Nanobody variants against a HEPN domain-containing protein

Target, HEPN domain-containing protein (the sequence may be one domain of it): MTLDELEREGYIKRLPADKKKVEDALNIAKRDVKVAKSVLREDVDWAFPIAYNAMLQAIRALMFSKGYRPSGRNQHISVVRFAELFLRREDVIVLDRMRRKRHATIYDTAGTISIREAENAVERAEKLVHEIERMLKGD
Starting nanobody, numbered sequentially along the chain: QVQLQESGGGLVQPGGSLRLSCAASGSVSQLFMQGWYRQPPGKQREWVATIISDKAAVYADSVKGRFAISRDNAKNTVYLQMNDLKPEDTAVYYCNARDPFDASWGQGTQVTVSS

Structure prediction before any mutation:
């Protein structure tokens, strides 16, 4: 889909350009990676959803930089649809899988995420945040 | 939507203490990650501390051992106890509340550490 189609379908809406919104979202993403790394040693069940949030915030920074915000009934899906246009397919697949699994750690029982899974989530989030930061520097 | 209000800022001498409060209202269901950021004069906003639910606290290196973050779930309020304050701690302090989807910011409270 194109950006116009995503807007027409209600996944995204126009947002006046605001460098502060871009900067704030990126800074949150970078700090969430740092927090996820620290928590990984203490509570892997929290490291996973924090890593996912880092990815979400980085992609929101990219959306803001292009003059859009997530919209619609499920804004997490809207972020995934937007990511399909600008990010590598393998990163989008990981993001969408994490989106579907995020509730297991917040609303379900402890111990649903393995240490390997949490470690991979944090590594993937860090790489994505770095990649998006590089894309934003070309603005 | 969540609204955040900081309080407890002020003027304090080096070595002194202050306790900041961040009261949350509105759609305050299960907020799982809350924290403090600060903006020193002429600088960008920087991270200070984060509390994850009531289980873990993580701090920036510059404040470890001097600052303590805590949460009162009954009052939906997060506290930042700031001890051994230094002139470089002078900043506007902002609280932040995050869930896996949304983030909200307060309006800020001024902390000034001066002789």
């Amino acid at each position: 889909m194109t950006l116009d189609e995503l807007e027409r379908e209600g996944y995204i809406k126009r947002l006046p350009a605001d460098k502060k919104k871009v900067e704030d979202a990126l800074n949150i993403a970078k700090r969430d990676v740092k927090v996820a790394k620290s928590v990984l040693r203490e509570d892997v069940d929290w490291a996973f959803p924090i890593a996912y949030n880092a990815m979400l915030q980085a992609i929101r920074a990219l959306m803001f930089s292009k003059g859009y915000r997530p919209s619609g009934r499920n804004q997490h899906i809207s972020v995934v649809r937007f990511a399909e246009l600008f990010l590598r397919r393998e990163d989008v697949i990981v993001l969408d899988r994490m989106r579907r699994k995020r509730h297991a750690t917040i609303y379900d029982t402890a111990g649903t995420i393995s240490i390997r899974e949490a470690e991979n989530a944090v590594e993937r989030a860090e790489k994505l945040v770095h990649e998006i930061e590089r894309m934003l520097k070309g603005d | 939507q969540v609204q955040l209000q900081e309080s407890g800022g002020g003027l304090v001498q080096p070595g002194g203490s202050l306790r900041l409060s961040c009261a949350a209202s509105g759609s305050v269901s299960q907020l799982f990650m809350q924290g403090w950021y600060r903006q020193p004069p002429g600088k960008q906003r920087e991270w200070v501390a984060t509390i994850i639910s009531d289980k873990a606290a993580v701090y920036a290196d510059s404040v470890k051992g001097r600052f303590a973050i805590s949460r009162d779930n009954a009052k939906n309020t997060v506290y930042l106890q700031m001890n051994d304050l230094k002139p470089e701690d002078t900043a506007v302090y902002y609280c932040n509340a995050r869930d896996p989807f949304d983030a909200s910011w307060g309006q800020g409270t001024q902390v000034t550490v001066s002789s």
Everything below, structures and outcomes alike, was computed rather than measured: binding was predicted from a model's score for the interface.

The first variant was F32Y + V58S, and the model said it weakened the interface with the target, so the starting design stayed the current lead. In that lead, Phe32 in CDR1 packed on the target's Trp46, and Val58 in CDR2 packed on the target's Val35 and Ser38. The variant's pose was too uncertain to read contacts from. Both mutations added a hydroxyl where the lead had a purely nonpolar side chain, which may have suited these contacts less well.

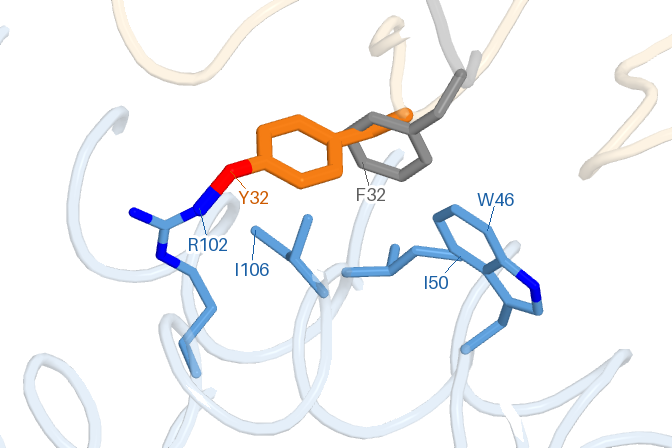
Close-up of F32Y with target residues Trp46, Ile50, Arg102 and Ile106; the old side chain is gray, the new one orange and the target blue. The close-ups each come from a single predicted structure, whose polar contacts are dashed; the discussion ignores those that don't recur across predictions.

For binding to the target, D54N + R98Q was predicted to be beneficial, and it became the current lead. Arg98 in CDR3 had formed a salt bridge with the target's Asp32; Gln98 made only light contact with Ile28, Arg31, Asn53 and Gln57. Residue 54, in CDR2, had no steady contact before or after. Elsewhere, the binder's Thr50 gained a hydrogen bond to Arg31, and its Asp102 a salt bridge with Arg60. One possible reason is that a neutral residue 98 avoided placing positive charge near the target's Arg31.

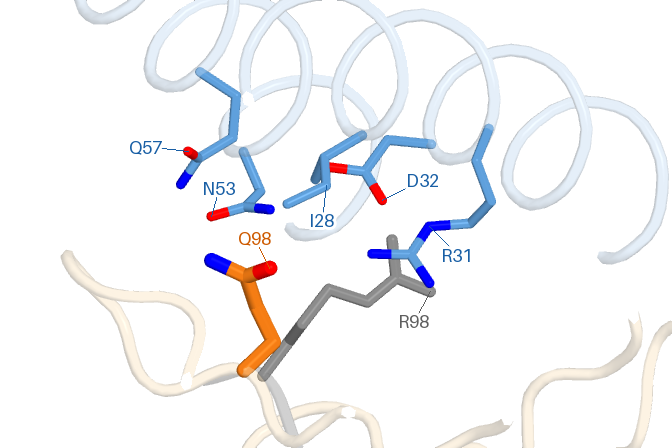
Close-up of R98Q with target residues Ile28, Arg31, Asp32, Asn53 and Gln57.

When introduced into this binder, N96D + Q98R + P100L had almost no predicted effect on binding to the target, and the lead was kept. All three positions are in CDR3. Arg98 regained the salt bridge with Asp32 and added a hydrogen bond to Asn53, but sat close to the like-charged Arg31, which may have offset the gain. Asp96 still only grazed Arg31, while Leu100 exchanged light contacts around His76 for others around Pro49 and Arg102.

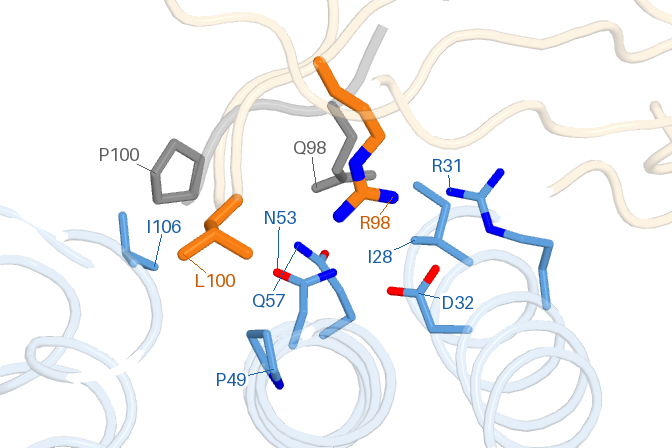
Close-up of Q98R and P100L with target residues Ile28, Arg31, Asp32, Pro49, Asn53, Gln57 and Ile106.

The model said S53L + A103V left the interface with the target about as strong as before, so the lead did not change. In CDR2, Leu53 packed on the target's Trp46 just as Ser53 had. In CDR3, Val103 packed on Ile28, which Ala103 had only brushed. The larger side chain plausibly reached further, but the contacts do not show why this brought no predicted gain.

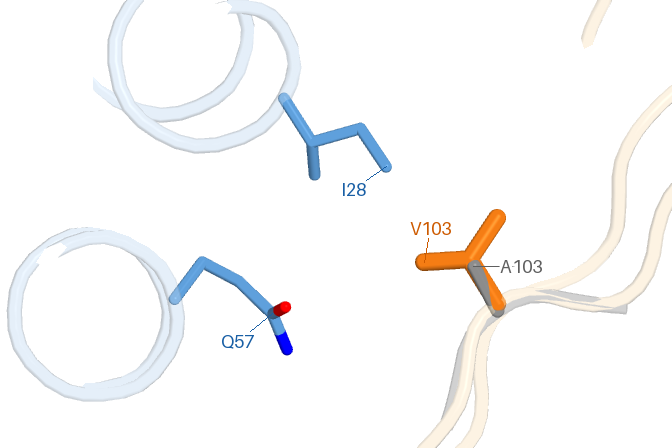
Close-up of A103V with target residues Ile28 and Gln57.

For binding to the target, P100G + F101Y was predicted to be beneficial, and this pair was carried forward. Both residues are in CDR3. Phe101 had packed on Leu56, Gln75 and His76; Tyr101 kept the last two and gained a backbone hydrogen bond to Arg60. Gly100 formed a backbone hydrogen bond to His76, where Pro100 had made only light contact. Glycine's greater flexibility may have helped the loop settle, though the two mutations were not separated.

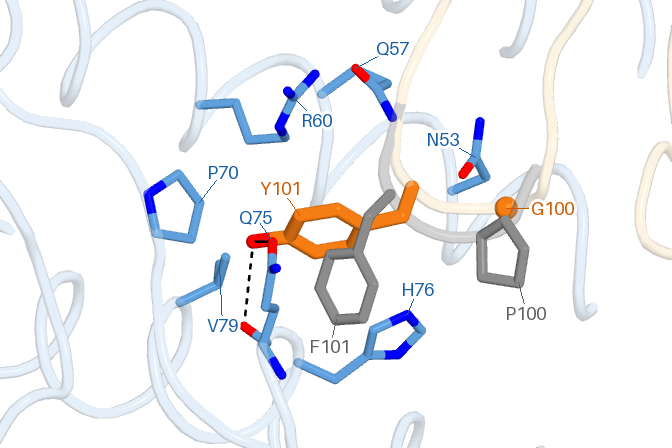
Close-up of P100G and F101Y with target residues Asn53, Gln57, Arg60, Pro70, Gln75, His76 and Val79.

When introduced into this binder, T50L + D102S impaired predicted binding to the target, and the lead stayed. Thr50 in CDR2 had hydrogen-bonded to Arg31 and packed on Val35; Leu50 packed on both but could not hydrogen-bond through its side chain. In CDR3, Asp102 had formed a salt bridge with Arg60, which Ser102 merely touched. The loss of both polar links to target arginines is a likely reason.

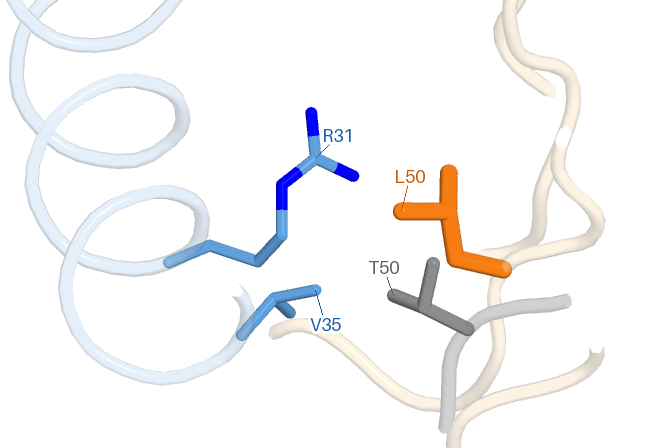
Close-up of T50L with target residues Arg31 and Val35.

The model said T50G + N54I + Q98K greatly weakened the interface with the target, and it was dropped. The lead's Thr50 held Arg31 and Val35, Gln98 lay lightly against Ile28, Arg31, Asn53 and Gln57, and Asn54 had no steady contact. The variant had no reliable pose, so its own contacts are unknown. Gly50 lacks a side chain to replace threonine's, and Lys98 brought positive charge back near Arg31; either may have contributed.

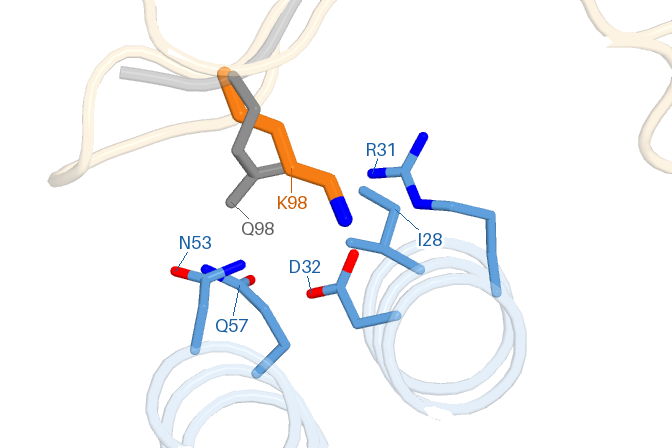
Close-up of Q98K, laid onto the earlier design's pose, with target residues Ile28, Arg31, Asp32, Asn53 and Gln57.

For binding to the target, T50V + V58S was predicted to be detrimental, and the lead was unchanged. Val50 still packed on Val35 but lost the hydrogen bond to Arg31. Ser58 lost the packing on Val35 and only lightly met Ser38. The simplest reading is that each site received the wrong polarity: a nonpolar residue where a polar contact had been, and a polar one where packing had been.

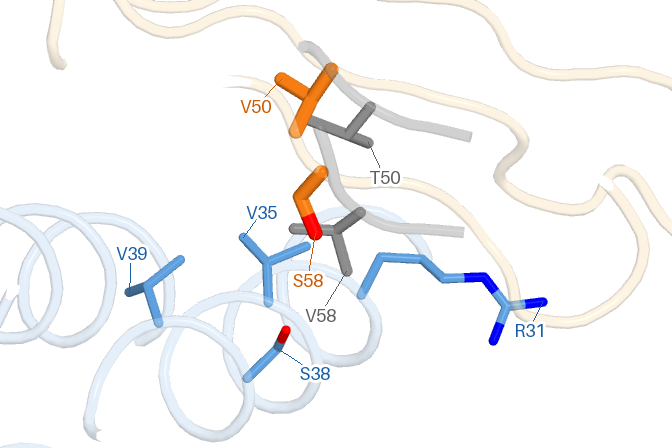
Close-up of T50V and V58S with target residues Arg31, Val35, Ser38 and Val39.

When introduced into this binder, I52W + V58H + N96F severely impaired predicted binding to the target, and the lead remained. In CDR2, Ile52 had packed on Val35, Trp46 and Ile50, beside Val58 on Val35 and Ser38; Asn96 in CDR3 had only skimmed Ile28 and Arg31. No dependable pose emerged for the variant. Three much bulkier side chains may simply not have fitted.

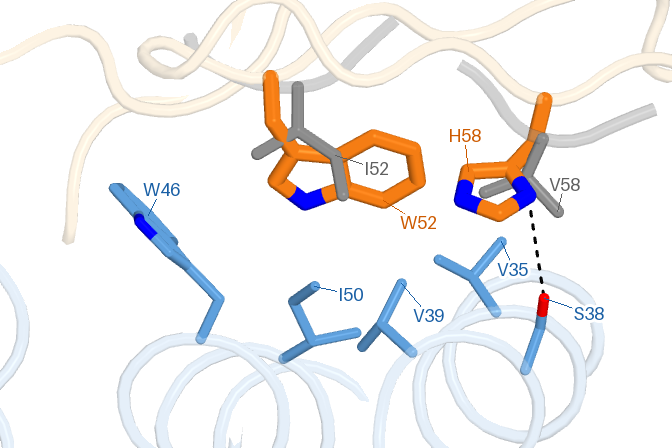
Close-up of I52W and V58H with target residues Val35, Ser38, Val39, Trp46 and Ile50.

The model said S53R + Y101L strengthened the interface with the target, and it became the current lead. Arg53 kept the packing on Trp46. Leu101 packed on Leu56, Arg60, Gln75 and His76, with backbone hydrogen bonds to Gln57 and Arg60, while Gly100 lost its own to His76. Leucine's nonpolar side chain probably suited the patch around Leu56, but Arg53 may have contributed too.

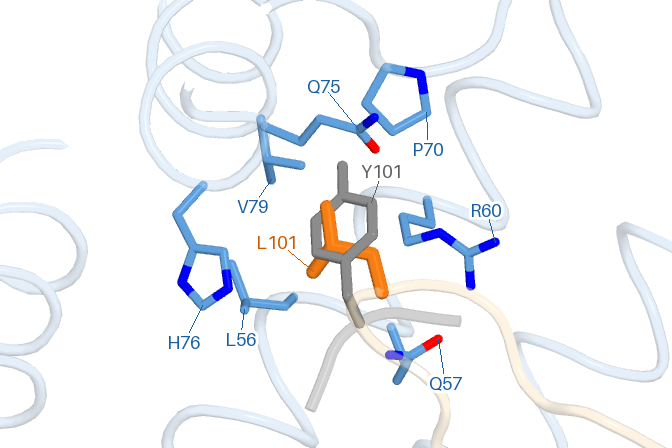
Close-up of Y101L with target residues Leu56, Gln57, Arg60, Pro70, Gln75, His76 and Val79.

For binding to the target, F32L + A56I was predicted to be roughly neutral, and it was not adopted. Phe32 had packed on Trp46, Pro49 and Ile50; the smaller Leu32 kept only Trp46. In CDR2, Ala56 had no steady contact, whereas Ile56 packed on Val39. A loss at one site may have cancelled a gain at the other.

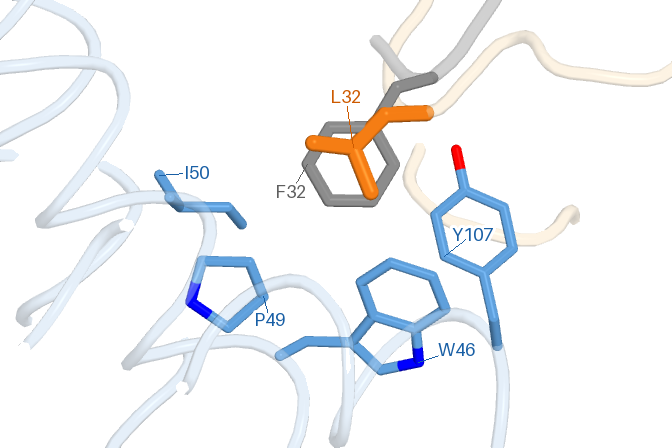
Close-up of F32L with target residues Trp46, Pro49, Ile50 and Tyr107.

When introduced into this binder, M33L + I52V + A56I improved predicted binding to the target, and all three were carried forward. Leu33 in CDR1 packed on Ile50 as Met33 had. Val52 kept Trp46 and Ile50 but gave up Val35. Ile56 again packed on Val39, the clearest new contact and a plausible source of the gain, though no variant isolated it.

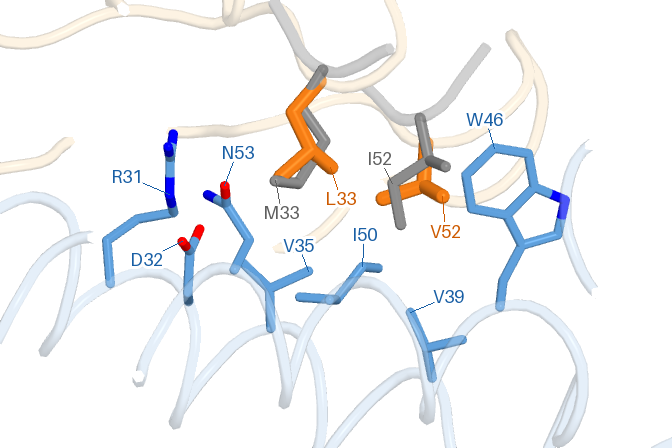
Close-up of M33L and I52V with target residues Arg31, Asp32, Val35, Val39, Trp46, Ile50 and Asn53.

The model said F32L + A103I strengthened the interface with the target, and this became the current lead. Leu32 now packed on Trp46, Pro49 and Ile50, and Ile103 on Ile28 and Gln57, where Ala103 had barely reached Ile28. Gln98 gained hydrogen bonds to Arg31 and Asp32, while Asp102 lost its salt bridge with Arg60. The added nonpolar bulk at 103 may have outweighed that loss.

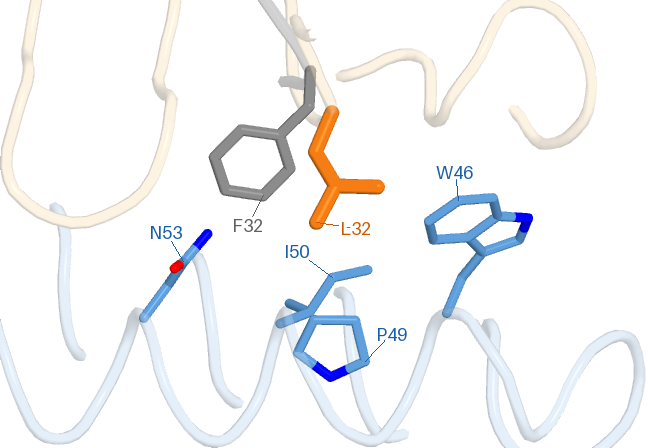
Close-up of F32L with target residues Trp46, Pro49, Ile50 and Asn53.

For binding to the target, T50L + L101I was predicted to be strongly detrimental, and the lead was retained. Leu50 packed on Val35 but lost the hydrogen bond to Arg31. Ile101 held Leu56 and Gln75 but no longer packed on His76 and Val79. Isoleucine, branched nearer the backbone, may have filled this patch less well than leucine; the share due to each mutation is unknown.

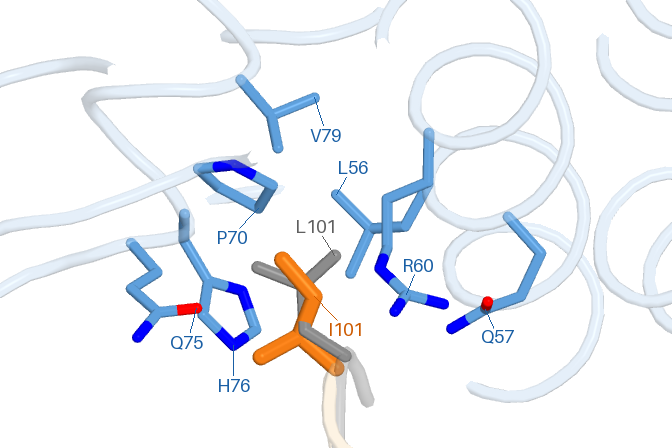
Close-up of L101I with target residues Leu56, Gln57, Arg60, Pro70, Gln75, His76 and Val79.

When introduced into this binder, Q30G + L31I + K55G improved predicted binding to the target, and it replaced the lead. None of the three residues, two in CDR1 and one in CDR2, had a steady target contact before or after. Their neighbor Asn54 gained a hydrogen bond to the target's Asp43 and packed on Trp46, while Gln44 lost its hydrogen bond to Glu23. Any benefit was therefore indirect, and the contacts do not show which mutation brought it.

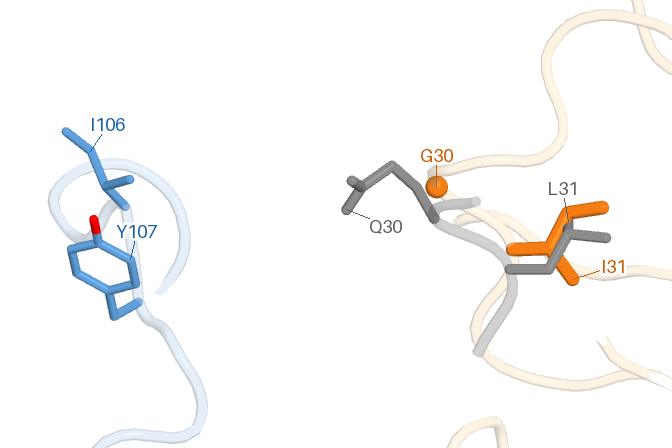
Close-up of Q30G and L31I with target residues Ile106 and Tyr107.

That last lead was the best design overall, predicted to be far better than the starting nanobody.

Final nanobody: QVQLQESGGGLVQPGGSLRLSCAASGSVSGILLQGWYRQPPGKQREWVATIVRNGIAVYADSVKGRFAISRDNAKNTVYLQMNDLKPEDTAVYYCNAQDGLDISWGQGTQVTVSS

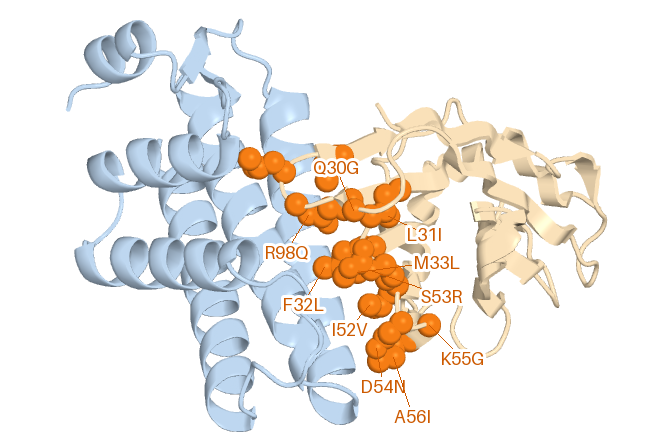
The whole final complex, with the target pale blue, the binder pale orange and the side chains that differ from the start shown as orange spheres.

The predictions favor a binder that covers the target's helical surface with modest nonpolar side chains and a few well-placed polar ones. Around Trp46 and Ile50, they favor leucine at 32 and 33 and valine at 52; Ile56 adds packing on Val39, and Val58 covers Val35 and Ser38. In CDR3, Leu101 suits the patch of Leu56, Gln75, His76 and Val79, and Ile103 suits Ile28 and Gln57. Thr50 looks worth keeping for its hydrogen bond to Arg31: every variant that replaced it was predicted to be worse, though always alongside other mutations. Neutral Gln98 can serve both Arg31 and Asp32. The predictions advise against serine or histidine at 58, tryptophan at 52 and lysine at 98, with the caution that none was tested alone. Arginine at 98 was tolerated but brought no clear gain.